# Fitting a Nanobody to a Greasy Patch Ringed with Charge

The target is a beta-lactamase-inhibitor-like, PepSY-like domain-containing protein from *Chryseotalea sanaruensis*. The site poses a mixed chemical problem. Its middle is greasy and aromatic, with the target's Phe29, Phe35, Tyr36, Met47, Met60, Tyr102 and Phe128. Around and between these lie acids (Asp3, Glu30, Asp33, Glu45, Glu104) and bases (Arg49, Lys62, Lys106, Lys114). A binder must bury hydrophobic surface without stranding a charge or facing one with its like.

The binder is a nanobody, whose three loops, CDR1 to CDR3, do most of the touching. Everything here, structures and outcomes alike, is computed by a model rather than measured. Residues are numbered sequentially along each chain, not by an antibody scheme.

Target sequence: MSDKSMSDRLQKDLSNRNSGISNQQLNWFESNDGFYTNYSINNEEYMSRYDKEGNYIESMRKKAWNDQVPANIRTSFDNSNYKSQNVSGYWEVSDDNRKGYYMELKDDNGKMTKVWVDDKGKFSSTPFKAKPNN

Starting binder: QVQLQESGGGLVQAGGSLRLSCVASGRFAGMFPMVWFRQAPGKERKFVAAIQFQSTTYAESVKGRFTISRDNAKNTVHLQMNSLKPEDTAVYYCHSDFIFGNDDYWGKGTQVTVSS

Predicted structure:
Amino acid sequence: MSDKSMSDRLQKDLSNRNSGISNQQLNWFESNDGFYTNYSINNEEYMSRYDKEGNYIESMRKKAWNDQVPANIRTSFDNSNYKSQNVSGYWEVSDDNRKGYYMELKDDNGKMTKVWVDDKGKFSSTPFKAKPNN
Amino acid sequence: QVQLQESGGGLVQAGGSLRLSCVASGRFAGMFPMVWFRQAPGKERKFVAAIQFQSTTYAESVKGRFTISRDNAKNTVHLQMNSLKPEDTAVYYCHSDFIFGNDDYWGKGTQVTVSS
Repeated sequence: MSDKSMSDRLQKDLSNRNSGISNQQLNWFESNDGFYTNYSINNEEYMSRYDKEGNYIESMRKKAWNDQVPANIRTSFDNSNYKSQNVSGYWEVSDDNRKGYYMELKDDNGKMTKVWVDDKGKFSSTPFKAKPNN
Repeated sequence: QVQLQESGGGLVQAGGSLRLSCVASGRFAGMFPMVWFRQAPGKERKFVAAIQFQSTTYAESVKGRFTISRDNAKNTVHLQMNSLKPEDTAVYYCHSDFIFGNDDYWGKGTQVTVSS
């Protein structure tokens, strides 16, 4: 299967899942664990993940790291070993399997730390590679 | 896998401009996330600017002088550097800075030298 055929399949699948991107041509990129795209709907930024076989995993919405962050999450972050790092990404996931946020953290040298925080404010270093949703 | 190659470095006088390019190649090298870092001799690498899709972020020391942008048709990310200062002298690296996946994608770097 050519790369063009895979990107066309991913595009069609995502367009069927989210009518807000119908008739939009998305650009896809491959990481070592799957396929990804970013897109906007009503001025909100989204990212969607697919596994290496082209199966949908999840979508997430970029959130601002500001005074609207839930208090329990903010307090847990401020009491954590991560508190001195810059929050460069804060991505909300909410589906039937789990609710929470992927967080991209960077120190002053740009070294990235990746964490998950659930809706109760509990941090986890859970692997970011996702298994296919079976 | 993404492979990254920088170009556009050189010698320029203070107050001048340079435009760096980072070309991504490989399977599905489209809208990849990219970060520019720089490293002066004997110093640690420092964050300069990042772009993912439409979102951009800048180090405070370059805000208003540097602009990161993307040309999706060419799988290229640019760093426009204006009002250059001797303190901007460094090797500039492009890096794929993505929260998912474990591969560490770095370009070989391009030298920028700003003379007074």

In the starting model, the binder's Phe100 (CDR3) spans the target's Tyr36, Met47, Arg49, Met60, Tyr102 and Phe128. Its neighbor Ile99 covers Tyr102, Met103, Glu104, Lys114 and Phe128. In CDR2, Phe53 rests on Asn38, Tyr39 and Glu45, while in CDR1 Arg27 forms salt bridges with Asp3 and Glu30. This design is the first template; each candidate below changes the best design so far.

## 1. Met31→Val + Phe32→Asp + Ile99→Phe

In comparison to the template, the binder carrying Met31→Val + Phe32→Asp + Ile99→Phe is predicted to show a gain in affinity for the target. In CDR1, Met31 packs against the target's Asn27 and Phe29, and Val31 keeps only a light touch on Phe29. Phe32 makes little contact, whereas Asp32 hydrogen-bonds to Asn38, and its backbone bonds to Tyr36. In CDR3, Phe99 now reaches Tyr36, Met47 and Trp91 while keeping Tyr102, Glu104 and Phe128. An aromatic ring plausibly suits this aromatic surface, but the three changes arrive together and none can claim the credit. All three carry forward into the new template.

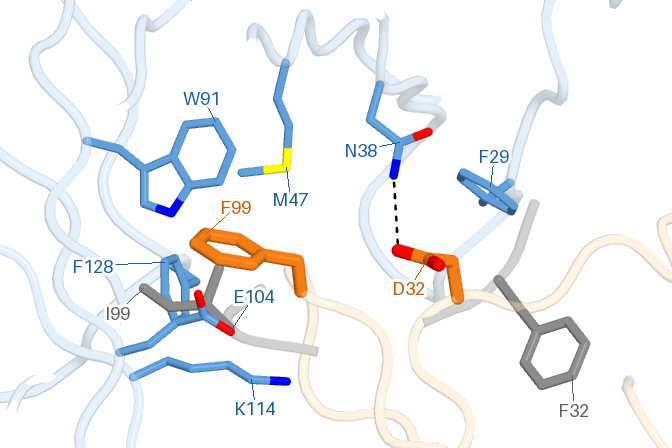
Ile99→Phe and Phe32→Asp, with the old side chains in gray, the new ones in orange and target residues including Phe29, Asn38, Trp91 and Phe128 in blue. The close-ups each come from a single predicted structure, whose polar contacts are dashed; some don't hold up in repeat predictions, and the text doesn't count them.

## 2. Gln52→Val + Phe99→His + Phe100→Tyr

So here's the deal with the Gln52→Val + Phe99→His + Phe100→Tyr variant: it is predicted to bind the target far worse. Gln52, in CDR2, only grazes the target's Trp91 and Glu104, and Val52 finds no lasting contact. His99 gains a hydrogen bond to Glu104 but gives up Trp91, Tyr102 and Phe128. Tyr100 keeps Met47 and Arg49 while losing Tyr36, Met60, Tyr102 and Phe128. The likely problem is that more polar rings replace two phenylalanines on a largely greasy surface. The template stands.

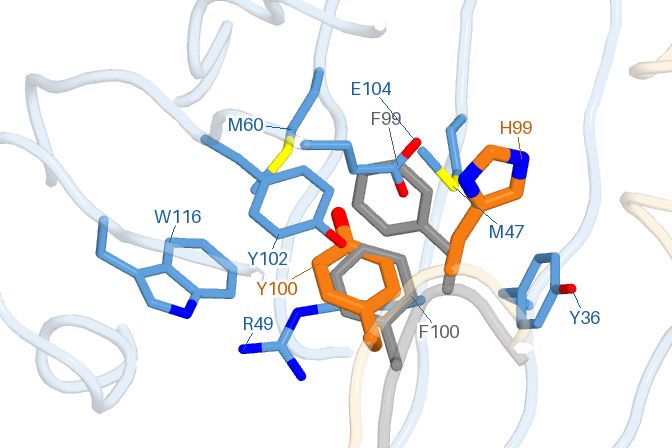
Phe100→Tyr and Phe99→His beside the target's Tyr36, Met47, Met60, Tyr102 and Glu104.

## 3. Asp97→Tyr + Phe99→Ile + Gly101→Ser

Predicted change in binding for Asp97→Tyr + Phe99→Ile + Gly101→Ser: essentially none. All three sit in CDR3. Asp97 forms a salt bridge with the target's Lys114; Tyr97 instead hydrogen-bonds to Glu104 and packs on Glu104 and Met112. Ile99 retains Tyr102 and Glu104 and adds Lys114, but misses Tyr36, Met47, Trp91 and Phe128. Ser101 packs on Asp33, and its backbone bonds to Lys114 where Gly101's bonded to Asp33. Gains and losses may simply offset each other, though this trio cannot show which change does what. The template is unchanged.

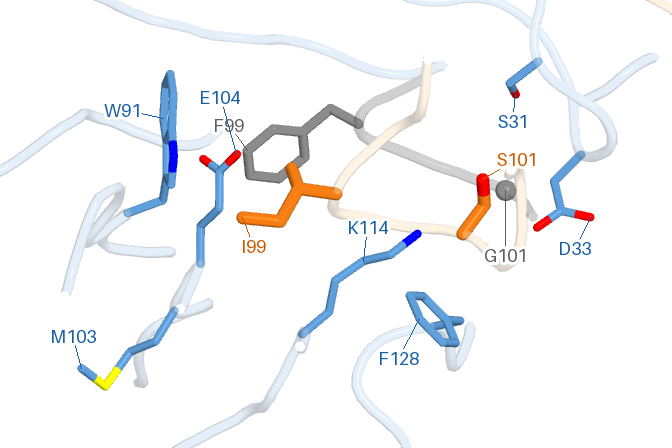
Phe99→Ile and Gly101→Ser near the target's Asp33, Trp91, Glu104, Lys114 and Phe128.

## 4. Gly30→Pro + Phe100→Leu

The Gly30→Pro + Phe100→Leu change is predicted to hurt binding badly. In CDR1, Gly30 lightly touches the target's Trp28 and Phe29, and Pro30 packs more firmly on Phe29. In CDR3, Leu100 holds on to Arg49 and Tyr102 and picks up Trp116, but loses Tyr36, Met47, Met60 and Phe128. Leucine is greasy too, so the shortfall may lie in its smaller size and missing ring. The whole binder also shifts in the model, so the proline could share the blame. The template stands.

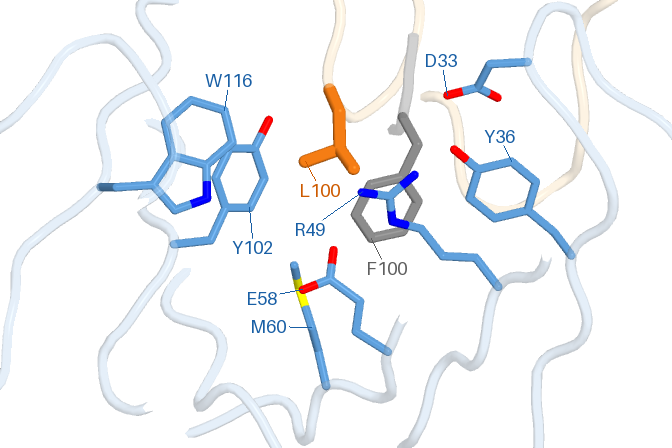
Phe100→Leu with the target's Tyr36, Arg49, Met60, Tyr102 and Trp116.

## 5. Arg27→His + Phe98→His + Asn102→Ser

In comparison to the template, the binder carrying Arg27→His + Phe98→His + Asn102→Ser is predicted to show a large loss of affinity for the target. Arg27 forms a salt bridge with the target's Glu30, Phe98 packs on Glu30, Ser31 and Tyr36, and Asn102 hydrogen-bonds to Asn32. None of the three replacements holds a stable contact, and the binder's Asp97 also loses its salt bridge with Lys114. Histidine is less reliably charged than arginine, which may weaken the pull toward Glu30. The changes cannot be ranked against one another, and the template stays.

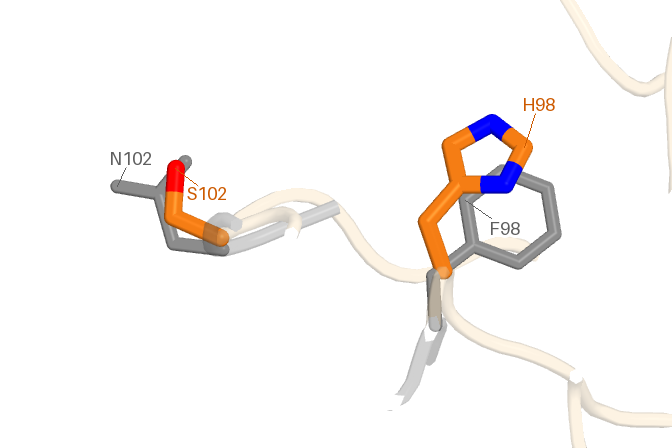
Phe98→His and Asn102→Ser, with the old binder laid onto the new pose and no target residue close enough to be drawn.

## 6. Phe28→Arg + Gly30→Asp + Gly101→His

So here's the deal with the Phe28→Arg + Gly30→Asp + Gly101→His variant: it is predicted to bind the target far worse. Phe28, in CDR1, nestles among the target's Asp3, Met6, Trp28, Glu30 and Phe35. Gly30 only brushes Trp28 and Phe29, and the backbone of Gly101 bonds to Asp33. For the variant, the model finds no placement it trusts, so the new contacts cannot be read. One plausible cost is putting charged arginine where a greasy ring sat against Met6, Trp28 and Phe35. The template is kept.

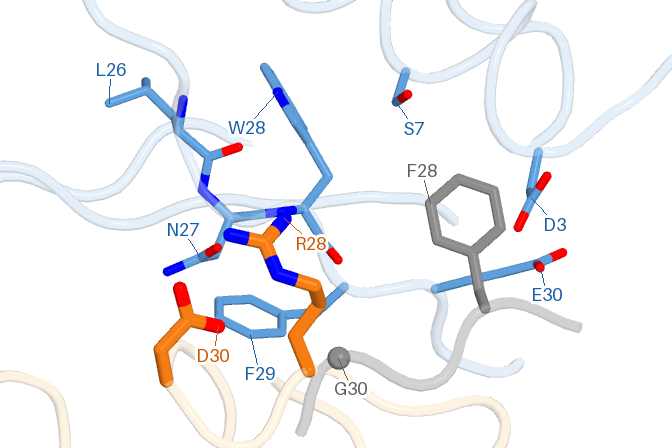
Phe28→Arg and Gly30→Asp, with the variant laid onto the earlier design's pose near the target's Asp3, Trp28, Phe29 and Glu30.

## 7. Phe53→Asp + Gly101→Lys + Asp103→Ser

Predicted change in binding for Phe53→Asp + Gly101→Lys + Asp103→Ser: a large decrease. In CDR2, Phe53 packs on the target's Asn38, Tyr39, Ser40 and Glu45. In CDR3, Gly101 offers a backbone bond to Asp33, and the side chain of Asp103 bonds to the backbone of Asn32. The variant's own arrangement is too uncertain to interpret. Still, Asp53 would bring a negative charge toward Glu45, also negative, and repulsion there is a reasonable suspicion. The template carries on unchanged.

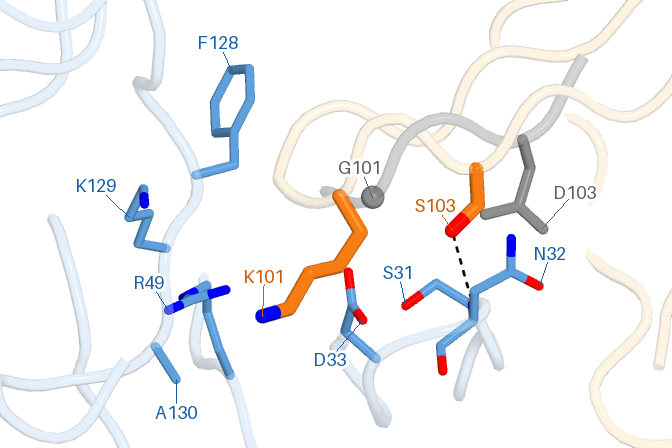
Gly101→Lys and Asp103→Ser around the target's Ser31, Asn32, Asp33 and Phe128.

## 8. Phe53→Val + Ser55→Ala + Phe100→Asn

The Phe53→Val + Ser55→Ala + Phe100→Asn change is predicted to hurt binding badly. Phe53 has the contacts just described, Ser55 only skims the target's Glu45, and Phe100 spans the central patch from Tyr36 to Phe128. Again the model cannot place the variant reliably. Asn100 is small and polar, a poor match for Met47, Met60 and Tyr102, while Val53 offers less surface than phenylalanine. How the damage divides between them is unknown. The template stands.

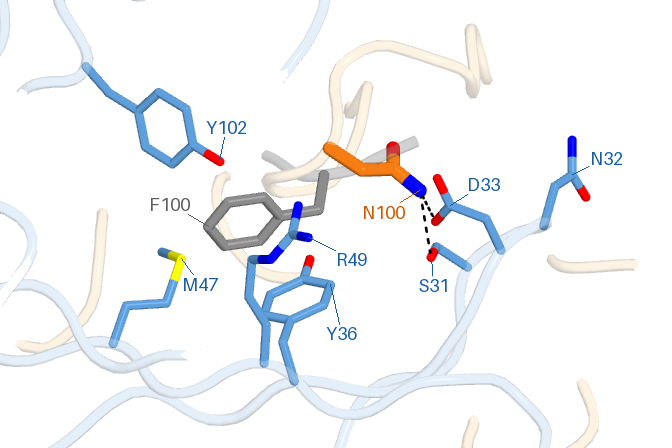
Phe100→Asn near the target's Tyr36, Met47, Arg49 and Tyr102.

## 9. Asp97→Tyr + Gly101→Ser

In comparison to the template, the binder carrying Asp97→Tyr + Gly101→Ser is predicted to show a gain in affinity for the target. This is candidate 3 with Phe99 left in place. Asp97's salt bridge with the target's Lys114 gives way to Tyr97's hydrogen bond to Glu104 and packing on Glu104 and Met112. Ser101 packs on Asp33, with its backbone bonded to Lys114. Nearby, Arg27 gains a hydrogen bond to the backbone of Glu30 and packs on Glu30 and Ser31.

Neutral tyrosine may sit more easily beside Glu104 than aspartate does. The comparison with candidate 3 also isolates one effect: with Tyr97 and Ser101 present, phenylalanine at 99 is predicted to beat isoleucine. Tyr97 and Ser101 join the template, but their separate shares remain unknown.

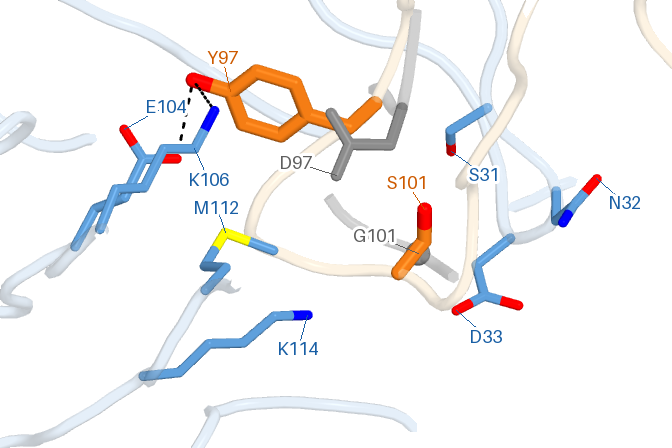
Gly101→Ser and Asp97→Tyr with the target's Asp33, Glu104, Met112 and Lys114.

## 10. Phe100→Glu + Asp103→Glu

So here's the deal with the Phe100→Glu + Asp103→Glu variant: it is predicted to bind the target far worse. In the new template, Phe100 covers the target's Met47, Arg49, Met60, Tyr102 and Phe128. Glu100 wins a salt bridge with Arg49 but abandons the rest, and it lies close to Asp33, a like charge. Glu103 still contacts Asn32 but loses Ser31. One salt bridge probably cannot repay the lost greasy packing. The binder also shifts, and the template is retained.

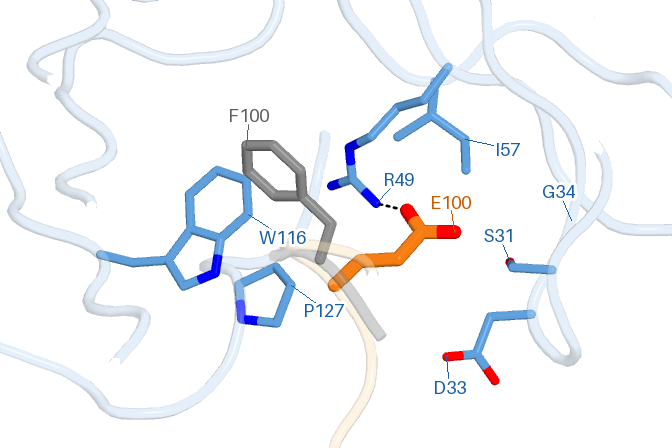
Phe100→Glu near the target's Asp33, Arg49 and Trp116.

## 11. Arg27→Glu + Phe100→Trp + Asp103→Glu

Predicted change in binding for Arg27→Glu + Phe100→Trp + Asp103→Glu: a large decrease. Arg27 packs on the target's Glu30, Ser31 and Asn32, and hydrogen-bonds to Asn32 and to the backbone of Glu30. Phe100 and Asp103 hold the contacts given above. The variant has no dependable pose, but Glu27 would set a negative charge near Glu30, where repulsion is likely. Trp100 is aromatic but bulkier than phenylalanine, and whether it fits cannot be judged from this mixture. The template stays as it is.

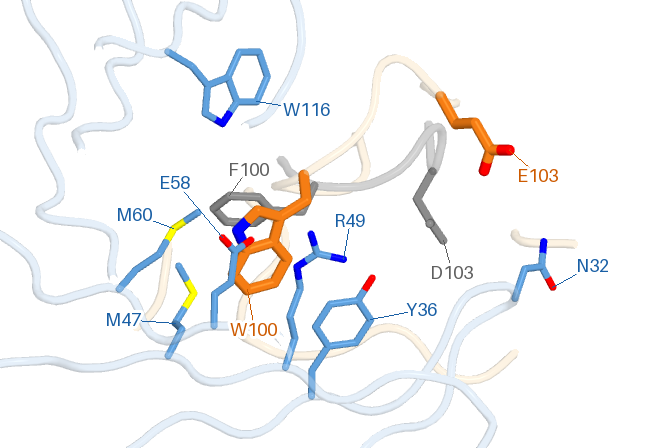
Phe100→Trp and Asp103→Glu with the target's Asn32, Met47, Arg49 and Met60.

## 12. Asp32→Glu + Phe53→Tyr + Ser101→Asp

The Asp32→Glu + Phe53→Tyr + Ser101→Asp change is predicted to hurt binding badly. Glu32 still packs on the target's Phe29 and adds Tyr36, but Asp32's hydrogen bonds to Asn38 and, through the backbone, to Tyr36 vanish. Tyr53 swaps Asn38 and Tyr39 for Met47, Trp91 and a hydrogen bond to Glu104. Asp101 keeps the backbone bond to Lys114 and gains one to the backbone of Asn32. With so many new contacts, the listing does not really explain so large a predicted drop, though the binder does shift. The template remains.

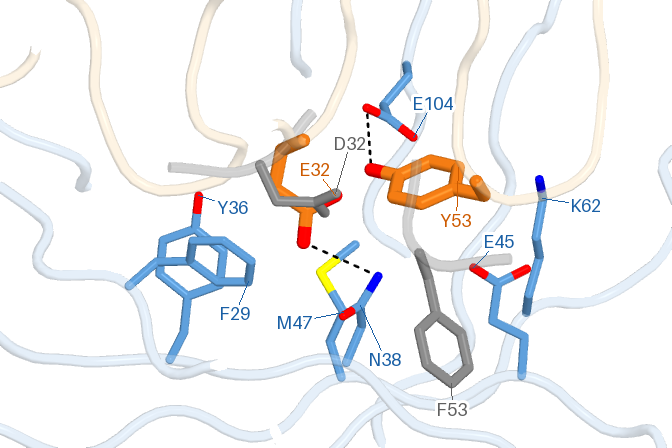
Phe53→Tyr and Asp32→Glu near the target's Phe29, Tyr36, Asn38, Glu45 and Glu104.

## 13. Ala29→Gln + Phe99→Tyr + Phe100→Gln

In comparison to the template, the binder carrying Ala29→Gln + Phe99→Tyr + Phe100→Gln is predicted to show a large loss of affinity for the target. Ala29 packs on the target's Phe29; Gln29 adds Asn27 and hydrogen bonds with Trp28. In CDR3, Tyr99 moves onto Met47, Arg49, Met60 and Tyr102, ground that Phe100 held, and leaves Met103, Glu104, Lys114 and Phe128. Gln100 retains only Arg49. Polar glutamine seems a weak substitute for a greasy ring here. The pose moves as well, and the template is not replaced.

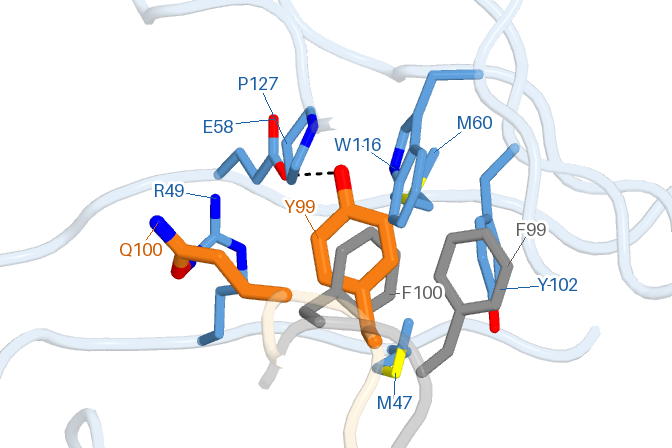
Phe99→Tyr and Phe100→Gln with the target's Met47, Arg49, Met60 and Tyr102.

## 14. Tyr97→Lys + Phe99→Arg + Phe100→Tyr

So here's the deal with the Tyr97→Lys + Phe99→Arg + Phe100→Tyr variant: it is predicted to bind the target far worse. Before the change, Tyr97 bonds to the target's Glu104, Phe99 packs on Tyr102, Met103, Glu104, Lys114 and Phe128, and Phe100 fills the greasy center. The model gives no trustworthy view of the replacements. Arg99 would bring positive charge toward Lys114, a likely source of repulsion, even though Glu104 is also near. The template holds.

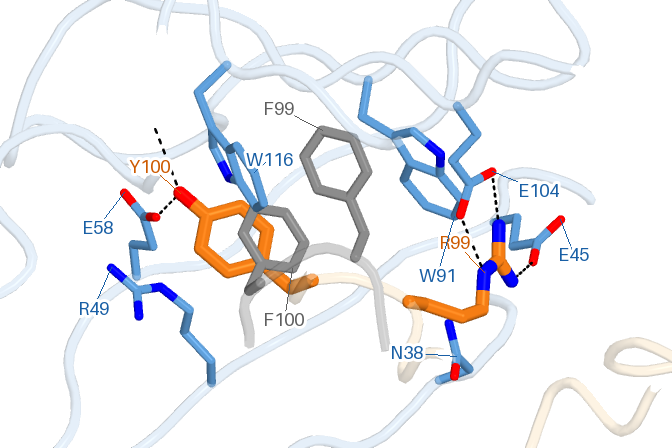
Phe100→Tyr and Phe99→Arg near the target's Arg49, Trp91, Glu104 and Trp116.

## 15. Ala29→Met + Gly30→Trp

Predicted change in binding for Ala29→Met + Gly30→Trp: a large decrease. Both lie in CDR1. Met29 loses Ala29's packing on the target's Phe29 and merely grazes Trp28. Trp30 packs on Asn27, Phe29 and Asn38, but the backbone pairing between Gly30 and Glu30 is gone. Arg27 also loses its bonds to Asn32 and the backbone of Glu30. Two much larger side chains may crowd a close-fitting stretch and help push the binder into its shifted pose. The template is unaltered.

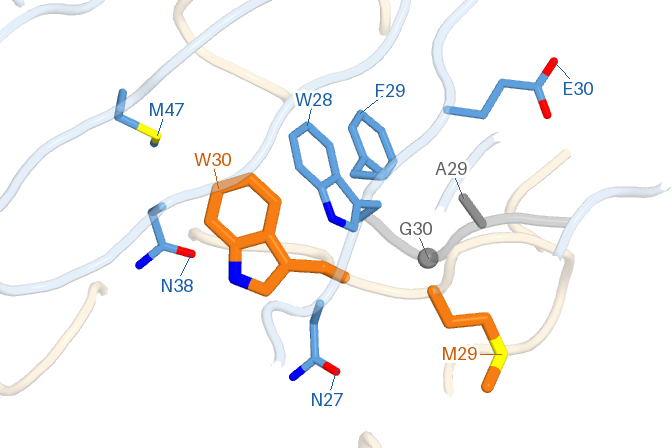
Gly30→Trp and Ala29→Met around the target's Trp28, Phe29, Glu30 and Asn38.

## 16. Val35→Leu + Ser55→Lys + Ser101→Trp

The Val35→Leu + Ser55→Lys + Ser101→Trp change is predicted to hurt binding badly. Residue 35 has no steady target contact before or after, and Lys55 loses even Ser55's faint touch on the target's Glu45 and Lys62. Trp101 packs on Ser31, Asp33, Gly34 and Ile57, but the backbone bond to Lys114 disappears. Arg27 lets go of Glu30 and Ser31, and the binder's Asp103 ends up near Asp33, a like charge. Tryptophan's bulk may be what disturbs these neighbors. The template stands.

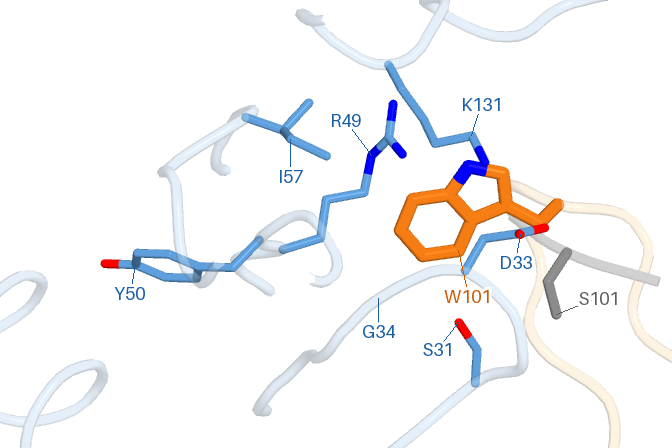
Ser101→Trp with the target's Ser31, Asp33, Gly34 and Ile57.

## The design that remains

The best design overall is the template set by candidate 9. It differs from the start by Met31→Val, Phe32→Asp, Asp97→Tyr, Ile99→Phe and Gly101→Ser, and is predicted to bind far better than the start.

Final binder: QVQLQESGGGLVQAGGSLRLSCVASGRFAGVDPMVWFRQAPGKERKFVAAIQFQSTTYAESVKGRFTISRDNAKNTVHLQMNSLKPEDTAVYYCHSYFFFSNDDYWGKGTQVTVSS

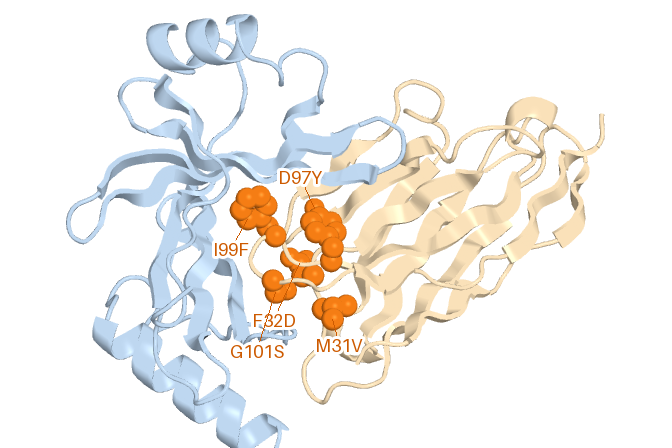
The whole final complex, with the target in pale blue, the binder in pale orange and the side chains that differ from the start as orange spheres.

## What this target wants from a binder

The predictions favor a greasy, aromatic core in CDR3. Phe100 lies over the target's Met47, Met60 and Tyr102, and every candidate that replaces it, whether with Tyr, Leu, Asn, Glu, Gln or Trp, is predicted to be far worse. Each also carries another change, so the pattern is suggestive rather than proven. At 99, phenylalanine is favored over isoleucine in the one clean comparison; His, Tyr and Arg appear only in poorly ranked mixtures.

Around that core, the favored side chains are more polar. Tyr97 meets Glu104, Asp32 bonds to Asn38, and small Ser101 fits beside Asp33. Larger or charged residues at 101 appear only in candidates predicted to do badly. In CDR1, a positive Arg27 suits the acidic edge near Glu30, Phe28 suits the pocket around Met6 and Phe35, and Ala29 and Gly30 are best left small. In CDR2, Phe53 is worth keeping, since Asp, Val and Tyr all come with large predicted losses.

What to avoid, then, is trading greasy contact for a single polar bond, setting acids beside Glu30 or Glu45, and forcing bulk into the tight spots at 30 and 101. Asn102 and Asp103, which bond to Asn32, also look worth keeping, though no candidate tests either alone.